# Mutations in a minibinder against a Chryseobacterium CdiI immunity protein domain-containing protein

Target, a CdiI immunity protein domain-containing protein from Chryseobacterium: METQITEVNRIIDTYLNFEFLSAIDEGQYKETVIEFFKNMDQLKARGLDKNDEFIRFINEIYYDRSEKFEEHPVYEERIQTVFSEITEYCSPPYFWTTPLEVYLKNKWGLLVNDDI

Starting binder: QTELERQEEELEILRAELDAKLARLEELKNAGEDEEAKAFAAEVRPFKNVVEKLHNKVKFGKVREEMKQQ

All structures and changes in binding described here are computed predictions, not measurements.

## The binder's second helix

Round 1 combines K53R, N56Q and F60N in the binder's second helix, and in this model they appear to leave it worse at binding the target. Neither the starting design nor the variant has a reliably predicted position on the target, so contacts cannot explain the decline. The starting design is kept.

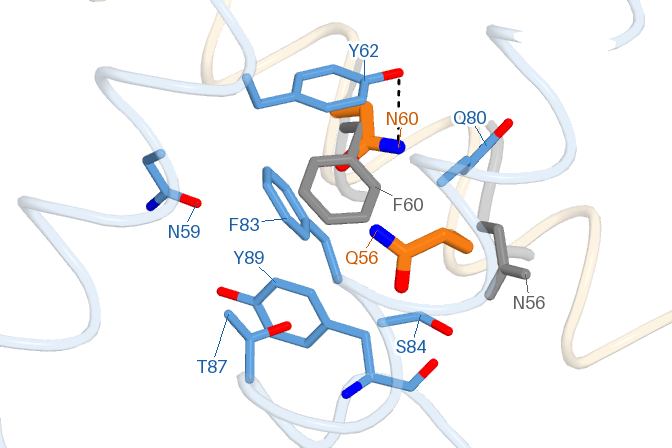
F60N and N56Q near target Y62, Q80, F83, S84 and Y89, with old side chains in gray, new ones in orange and target residues in blue. In every panel, a dashed line is a polar contact in that particular model; a bond that most other predictions lack is treated as absent in the text.

In round 2 the binder carries R45E and is predicted to match the starting design in binding. The mutation reverses a charge on the same helix, but the docking remains uncertain, and it is not retained.

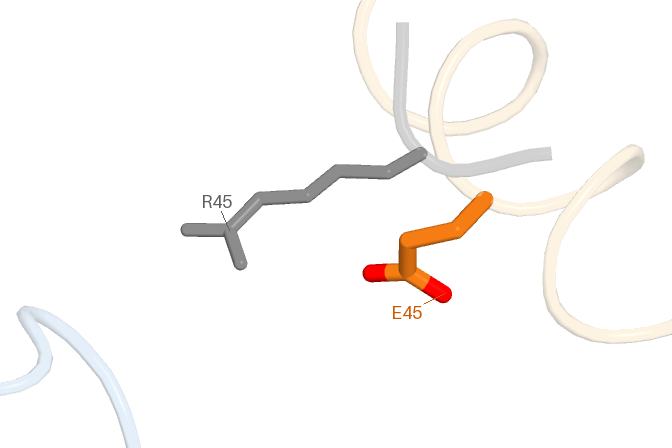
R45E, with no target residue close enough to be drawn.

The N56T variant of round 3 is predicted to be a better binder than the starting design. A defined complex now emerges, in which binder T56 rests against target Q80 and S84 and hydrogen-bonds to the backbone of target Y89. Threonine holds a methyl group and a hydroxyl close to the helix, which probably suits a site offering both close packing and a polar partner. This becomes the best design so far.

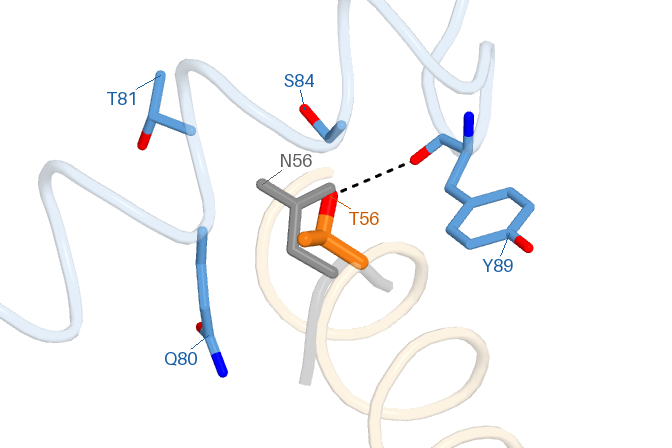
N56T beside target Q80, T81, S84 and Y89.

Round 4 assesses F60Q, and the variant is predicted to bind far less strongly than the best design so far. Binder F60 lies among target Y62, Q80, F83, S84 and Y89, a patch rich in aromatic rings. With glutamine there, the model no longer places the binder reliably. A flexible polar amide is probably a poor substitute for a flat, nonpolar ring, and F60 stays.

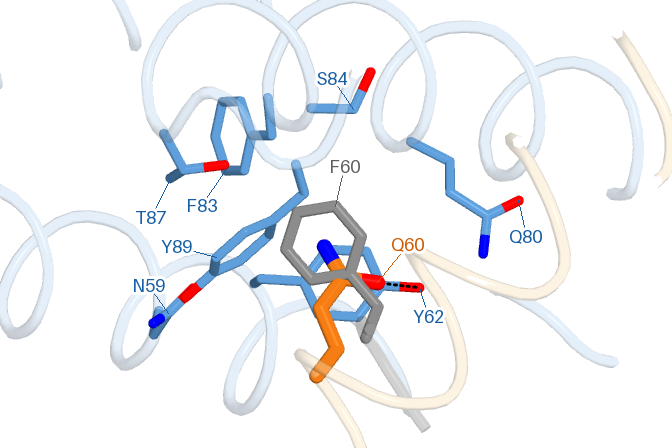
F60Q among target Y62, Q80, F83, S84 and Y89.

Round 5 repeats R45E, now alongside T56, and the modelled binder appears no better or worse at binding. Neither side chain at position 45 contacts the target consistently. Elsewhere, binder E52 gains a salt bridge to target K107 but also approaches the like-charged target E85, while binder R64 loses its hydrogen bond to target S66. These shifts may offset one another, and the mutation is not kept.

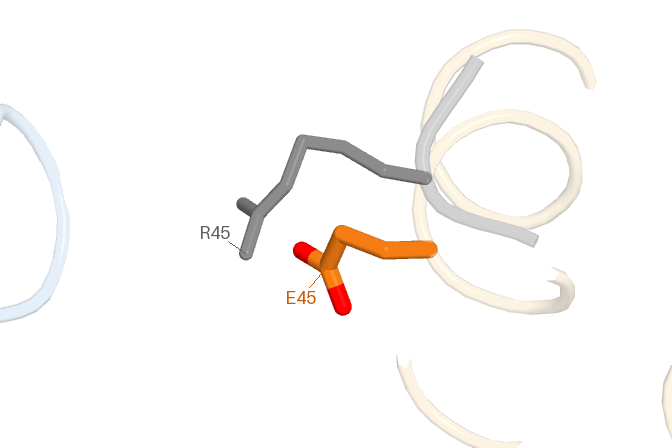
R45E, with no target residue within drawing range.

## The aromatic patch and its surroundings

Carrying E52K, R64E and K68M in round 6, the binder is predicted to underperform the best design so far by a wide margin. Before the change, binder E52 only grazes target S91, R64 lies against target Y62, Y63 and S66 with a hydrogen bond to the serine, and K68 rests on target Y63. Afterwards there is no dependable docking. Losing long, positive side chains beside the tyrosines could matter, but their effect cannot be separated from the charge reversal at position 52. All are discarded.

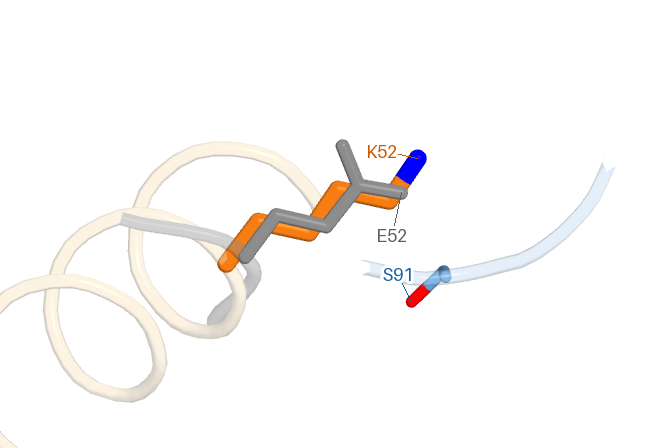
E52K near target S91, with the variant superimposed on the earlier design's pose.

The round 7 variant, with F60H, R64T and M67S, looks like a much worse binder in the prediction, and it too lacks a settled position. It replaces binder F60 in the aromatic patch, R64 beside target Y62 and Y63, and M67, which lies across target N59, E60 and Y63. Each replacement is smaller, so together they probably remove much of the packing surface, although no single one can be blamed. None is kept.

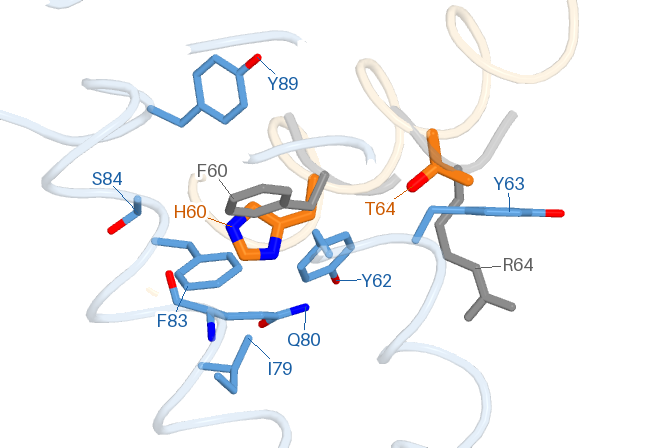
F60H and R64T near target Y62, Y63, Q80, F83, S84 and Y89, with the variant superimposed on the earlier design's pose.

Round 8 assesses E12V, which is expected to bind about as strongly as the best design so far. Position 12 is on the binder's first helix, and neither glutamate nor valine makes a lasting contact with the target. That fits the lack of effect, and the design is left unchanged.

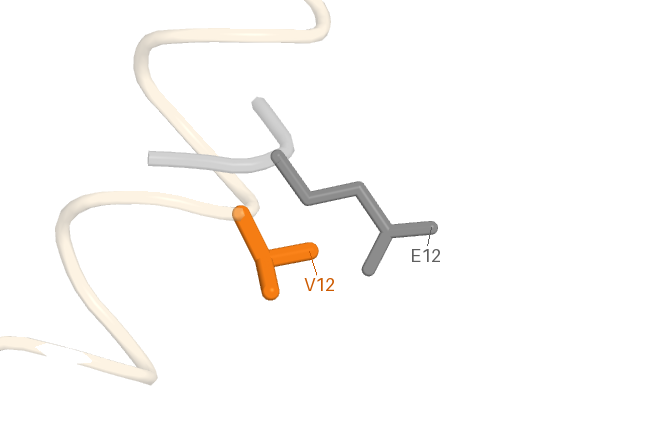
E12V, with no target residue near enough to be shown.

In round 9, K59R, F60Y and R64T appear in the model to leave the binder worse at binding. Binder R59 rests on target Y89 as the lysine did. Y60 keeps most of the phenylalanine's packing, loses target Q80, and adds hydrogen bonds to target T87 and the backbone of target F83. T64 still reaches target Y63 but gives up Y62 and S66. The new hydrogen bonds may not repay the lost contacts, though tyrosine's own effect is not isolated. The set is dropped.

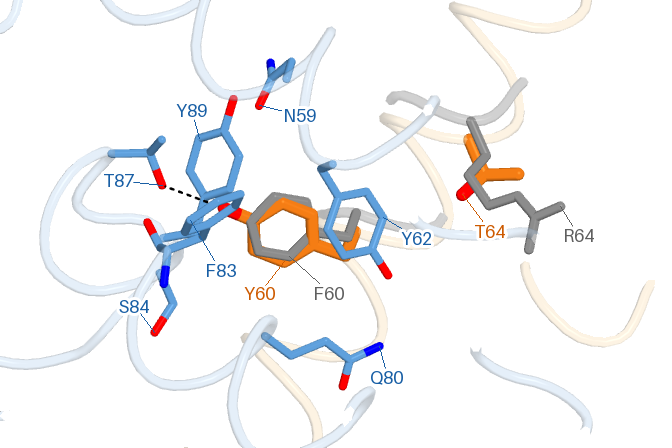
F60Y and R64T, with target Y62, F83, S84, T87 and Y89 among the residues drawn.

With F60L in round 10, the binder is predicted to underperform the best design so far. Leucine keeps contact with target Y62, Q80 and Y89 but no longer reaches F83 or S84. A nonpolar side chain can thus preserve the docking while apparently covering less of the patch than the ring does. F60 is retained.

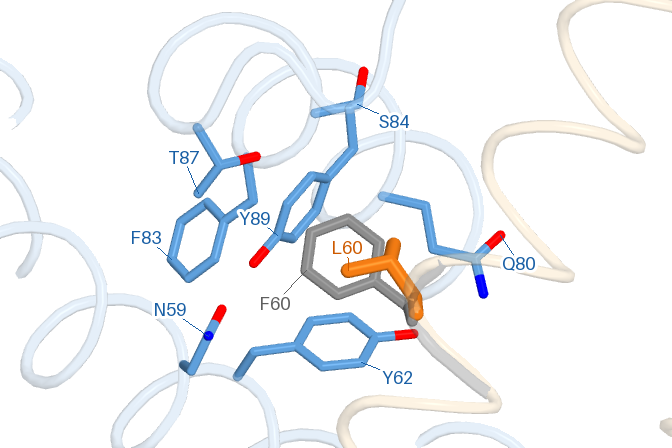
F60L among target Y62, Q80, F83, S84 and Y89.

The F60H variant of round 11 is predicted to be a far worse binder, and it is rejected. The packing of binder F60 in the aromatic patch gives way to an uncertain docking. Histidine's ring is smaller and more polar, which suggests that aromatic character alone is insufficient. This mutation by itself also produces a large decline like that of round 7.

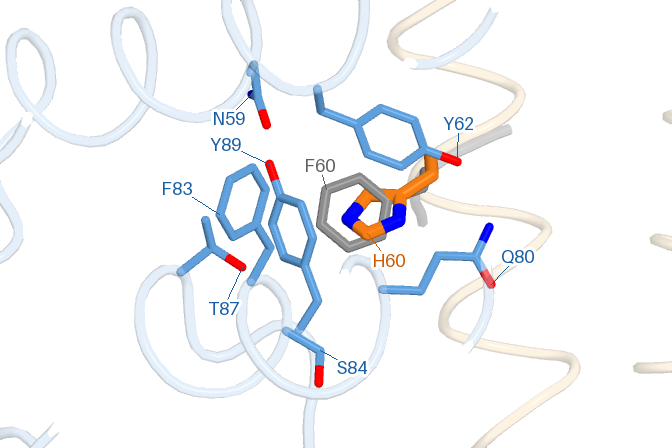
F60H among target Y62, Q80, F83, S84 and Y89.

Round 12 assesses M67V, and the computed binding is far weaker. Binder M67 spans target N59, E60 and Y63, whereas the valine variant cannot be placed reliably. Valine is also nonpolar, but it probably lacks the reach, and its branching next to the backbone is less favorable in a helix. M67 stays.

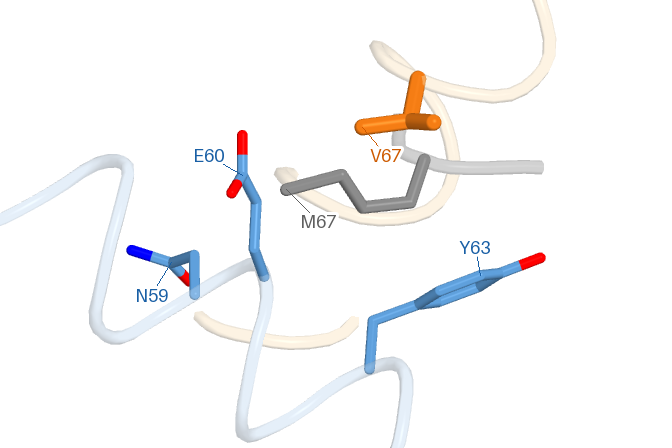
M67V beside target N59, E60 and Y63.

## The first helix and the target loop around S91

In round 13, E12V, A20I and E52G appear in the model to make the binder far better at binding. Binder positions 12 and 20 have no consistent target contact before or after. Where binder E52 only brushed target S91, G52 hydrogen-bonds to it through the backbone. One helical turn away, binder K48 now packs against S91, hydrogen-bonds to it through its own backbone, and forms a hydrogen bond to the backbone of target P92. Binder K53 loses a salt bridge to target E77, and binder F60 loses contact with target Q80.

Removing the side chain at position 52 plausibly lets the helix approach the loop more closely. E12V had little effect alone, but neither E52G nor A20I is tested separately, so the gain belongs to the combination. All three are carried forward as the best design so far.

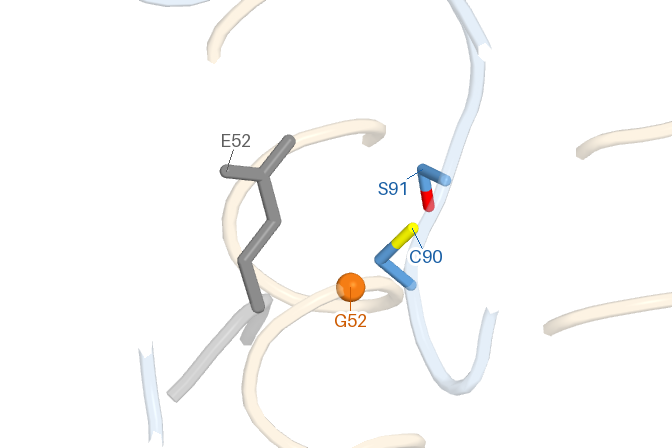
E52G beside target C90 and S91.

Carrying L18H in round 14, the binder is predicted to fall far short of the best design so far. Binder L18 makes only marginal contact with target S91, and histidine makes no lasting contact. The larger change is indirect: binder K48 and G52 lose their hold on S91, while the salt bridge from binder K53 to target E77 returns. The rigid histidine ring may disturb how the helices sit against the loop. L18 is kept.

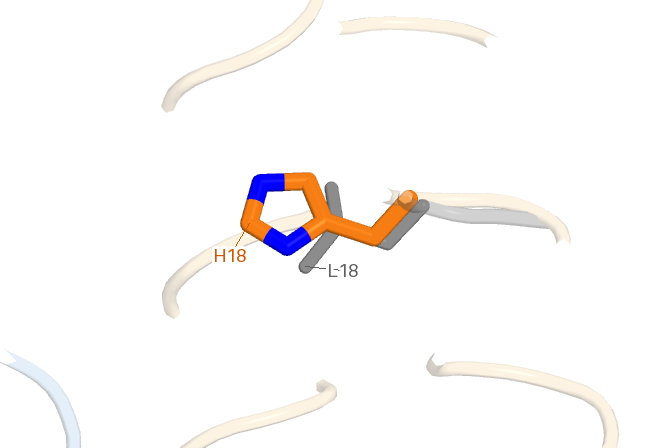
L18H, with the old binder superimposed on the new pose and no target residue close enough to be drawn.

The round 15 variant, with L22M, F60E and K68L, looks like a much worse binder in the prediction and has no dependable docking. Beforehand, binder L22 rests on target P92, F60 fills the aromatic patch and K68 just reaches target Y63. A negative charge in that patch is a likely problem, given the other results at position 60, but it is not isolated here. The set is discarded.

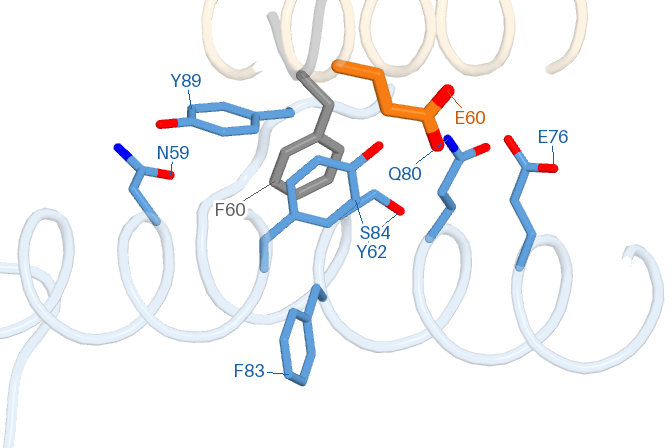
F60E near target Y62, F83, S84 and Y89, with the variant superimposed on the earlier design's pose.

Round 16 assesses L18Q, K59M and M67W, and the variant is expected to bind about as strongly as the best design so far. Binder Q18 hydrogen-bonds to target S91, and M59 rests on target Y89 as the lysine did. W67 covers target E60 and Y63 but loses N59, while binder F60 regains contact with target Q80. In this combination, position 18 accepts a flexible polar residue, 59 needs no charge and 67 accommodates a large ring. With no net gain, none is retained.

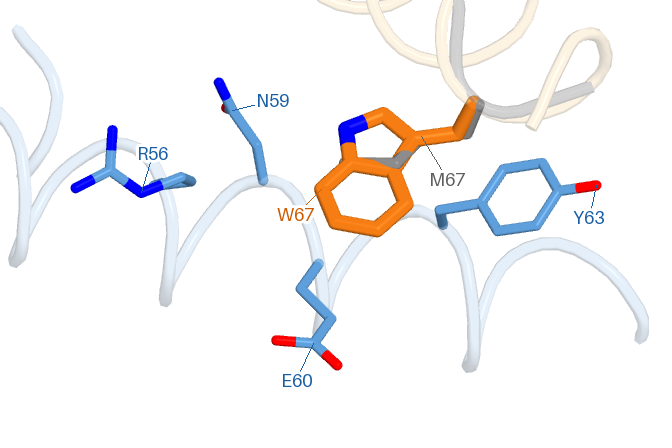
M67W beside target R56, N59, E60 and Y63.

## The helix face opposite target Y62

In round 17, R64I appears in the model to leave the binder far worse at binding. Binder R64 lies along target Y62 and S66, and with isoleucine the docking becomes uncertain. Arginine's length and polar tip probably suit these neighbors better. The short threonine of round 9 still allowed docking, however, so lost reach does not fully explain the size of the drop. R64 stays.

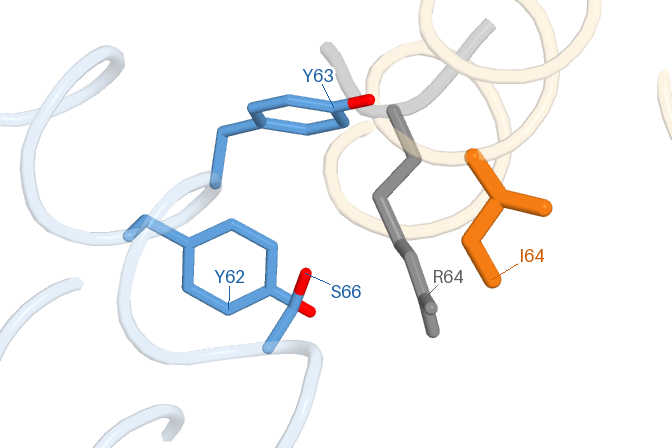
R64I near target Y62, Y63 and S66, with the variant superimposed on the earlier design's pose.

With F60I in round 18, the binder is predicted to underperform the best design so far severely. Binder F60 packs against target Y62, F83, S84 and Y89, but the isoleucine variant finds no reliable position. Leucine, which is the same size, preserved docking in an earlier design, so branching close to the backbone may add to the cost of losing the ring. The mutation is rejected.

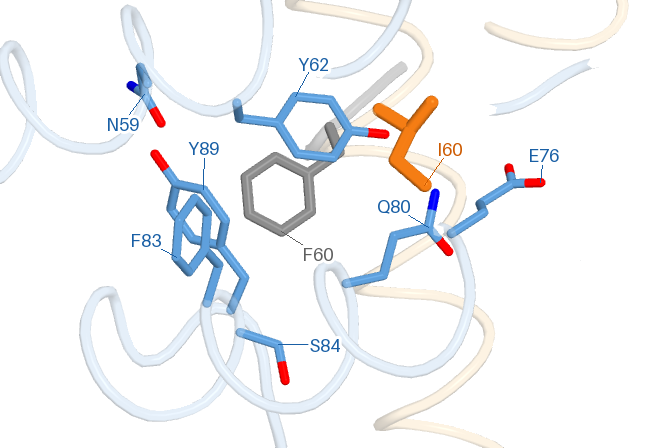
F60I near target Y62, F83, S84 and Y89, with the variant superimposed on the earlier design's pose.

The F60V variant of round 19 is predicted to be a far worse binder and is not kept. The phenylalanine's contacts again give way to an undefined complex. Valine branches like isoleucine and is shorter still, so it probably leaves much of the patch uncovered.

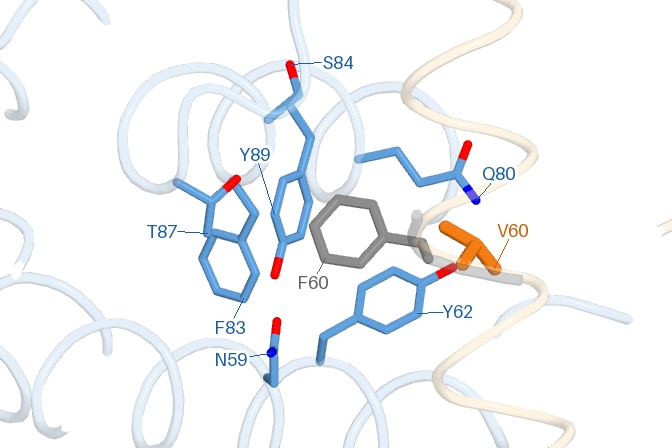
F60V among target Y62, F83, S84 and Y89.

## The interface as a whole

The best design overall comes from round 13 and carries E12V, A20I, E52G and N56T. It has a confidently modelled interface and is predicted to bind far better than the starting design.

Its sequence: QTELERQEEELVILRAELDIKLARLEELKNAGEDEEAKAFAAEVRPFKNVVGKLHTKVKFGKVREEMKQQ

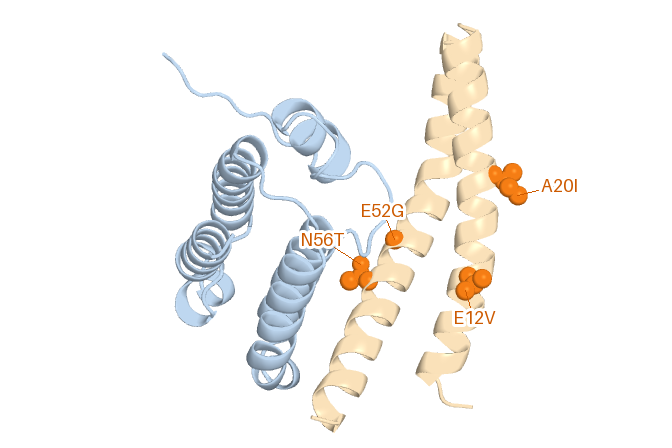
The whole final complex, with the target in pale blue, the binder in pale orange and side chains that differ from the start as orange spheres.

The predictions favor a binder that lays one helix across the target's aromatic patch and the adjoining loop. At the center they favor phenylalanine at binder position 60, against target Y62, F83, S84 and Y89, and threonine at 56, packing on target Q80 and S84 and hydrogen-bonding to the backbone of Y89.

Toward the loop, they favor a close approach, seen with glycine at binder position 52 and backbone hydrogen bonds from both G52 and binder K48 to target S91. Binder H55 packs on target Y89 and C90 and hydrogen-bonds to the C90 backbone, binder L22 covers target P92, and a long side chain at binder position 59 rests on target Y89. At the other end, beside the contact of binder V63 with target N59, they favor arginine at binder position 64 against target Y62 and S66, and a long or large nonpolar residue at 67 over target E60 and Y63.

The predictions disfavor polar or smaller aliphatic replacements for binder F60, short branched residues at 64 and 67, and histidine at 18. Single mutations at binder positions 12 and 45, which make no lasting contact with the target, offer no predicted benefit.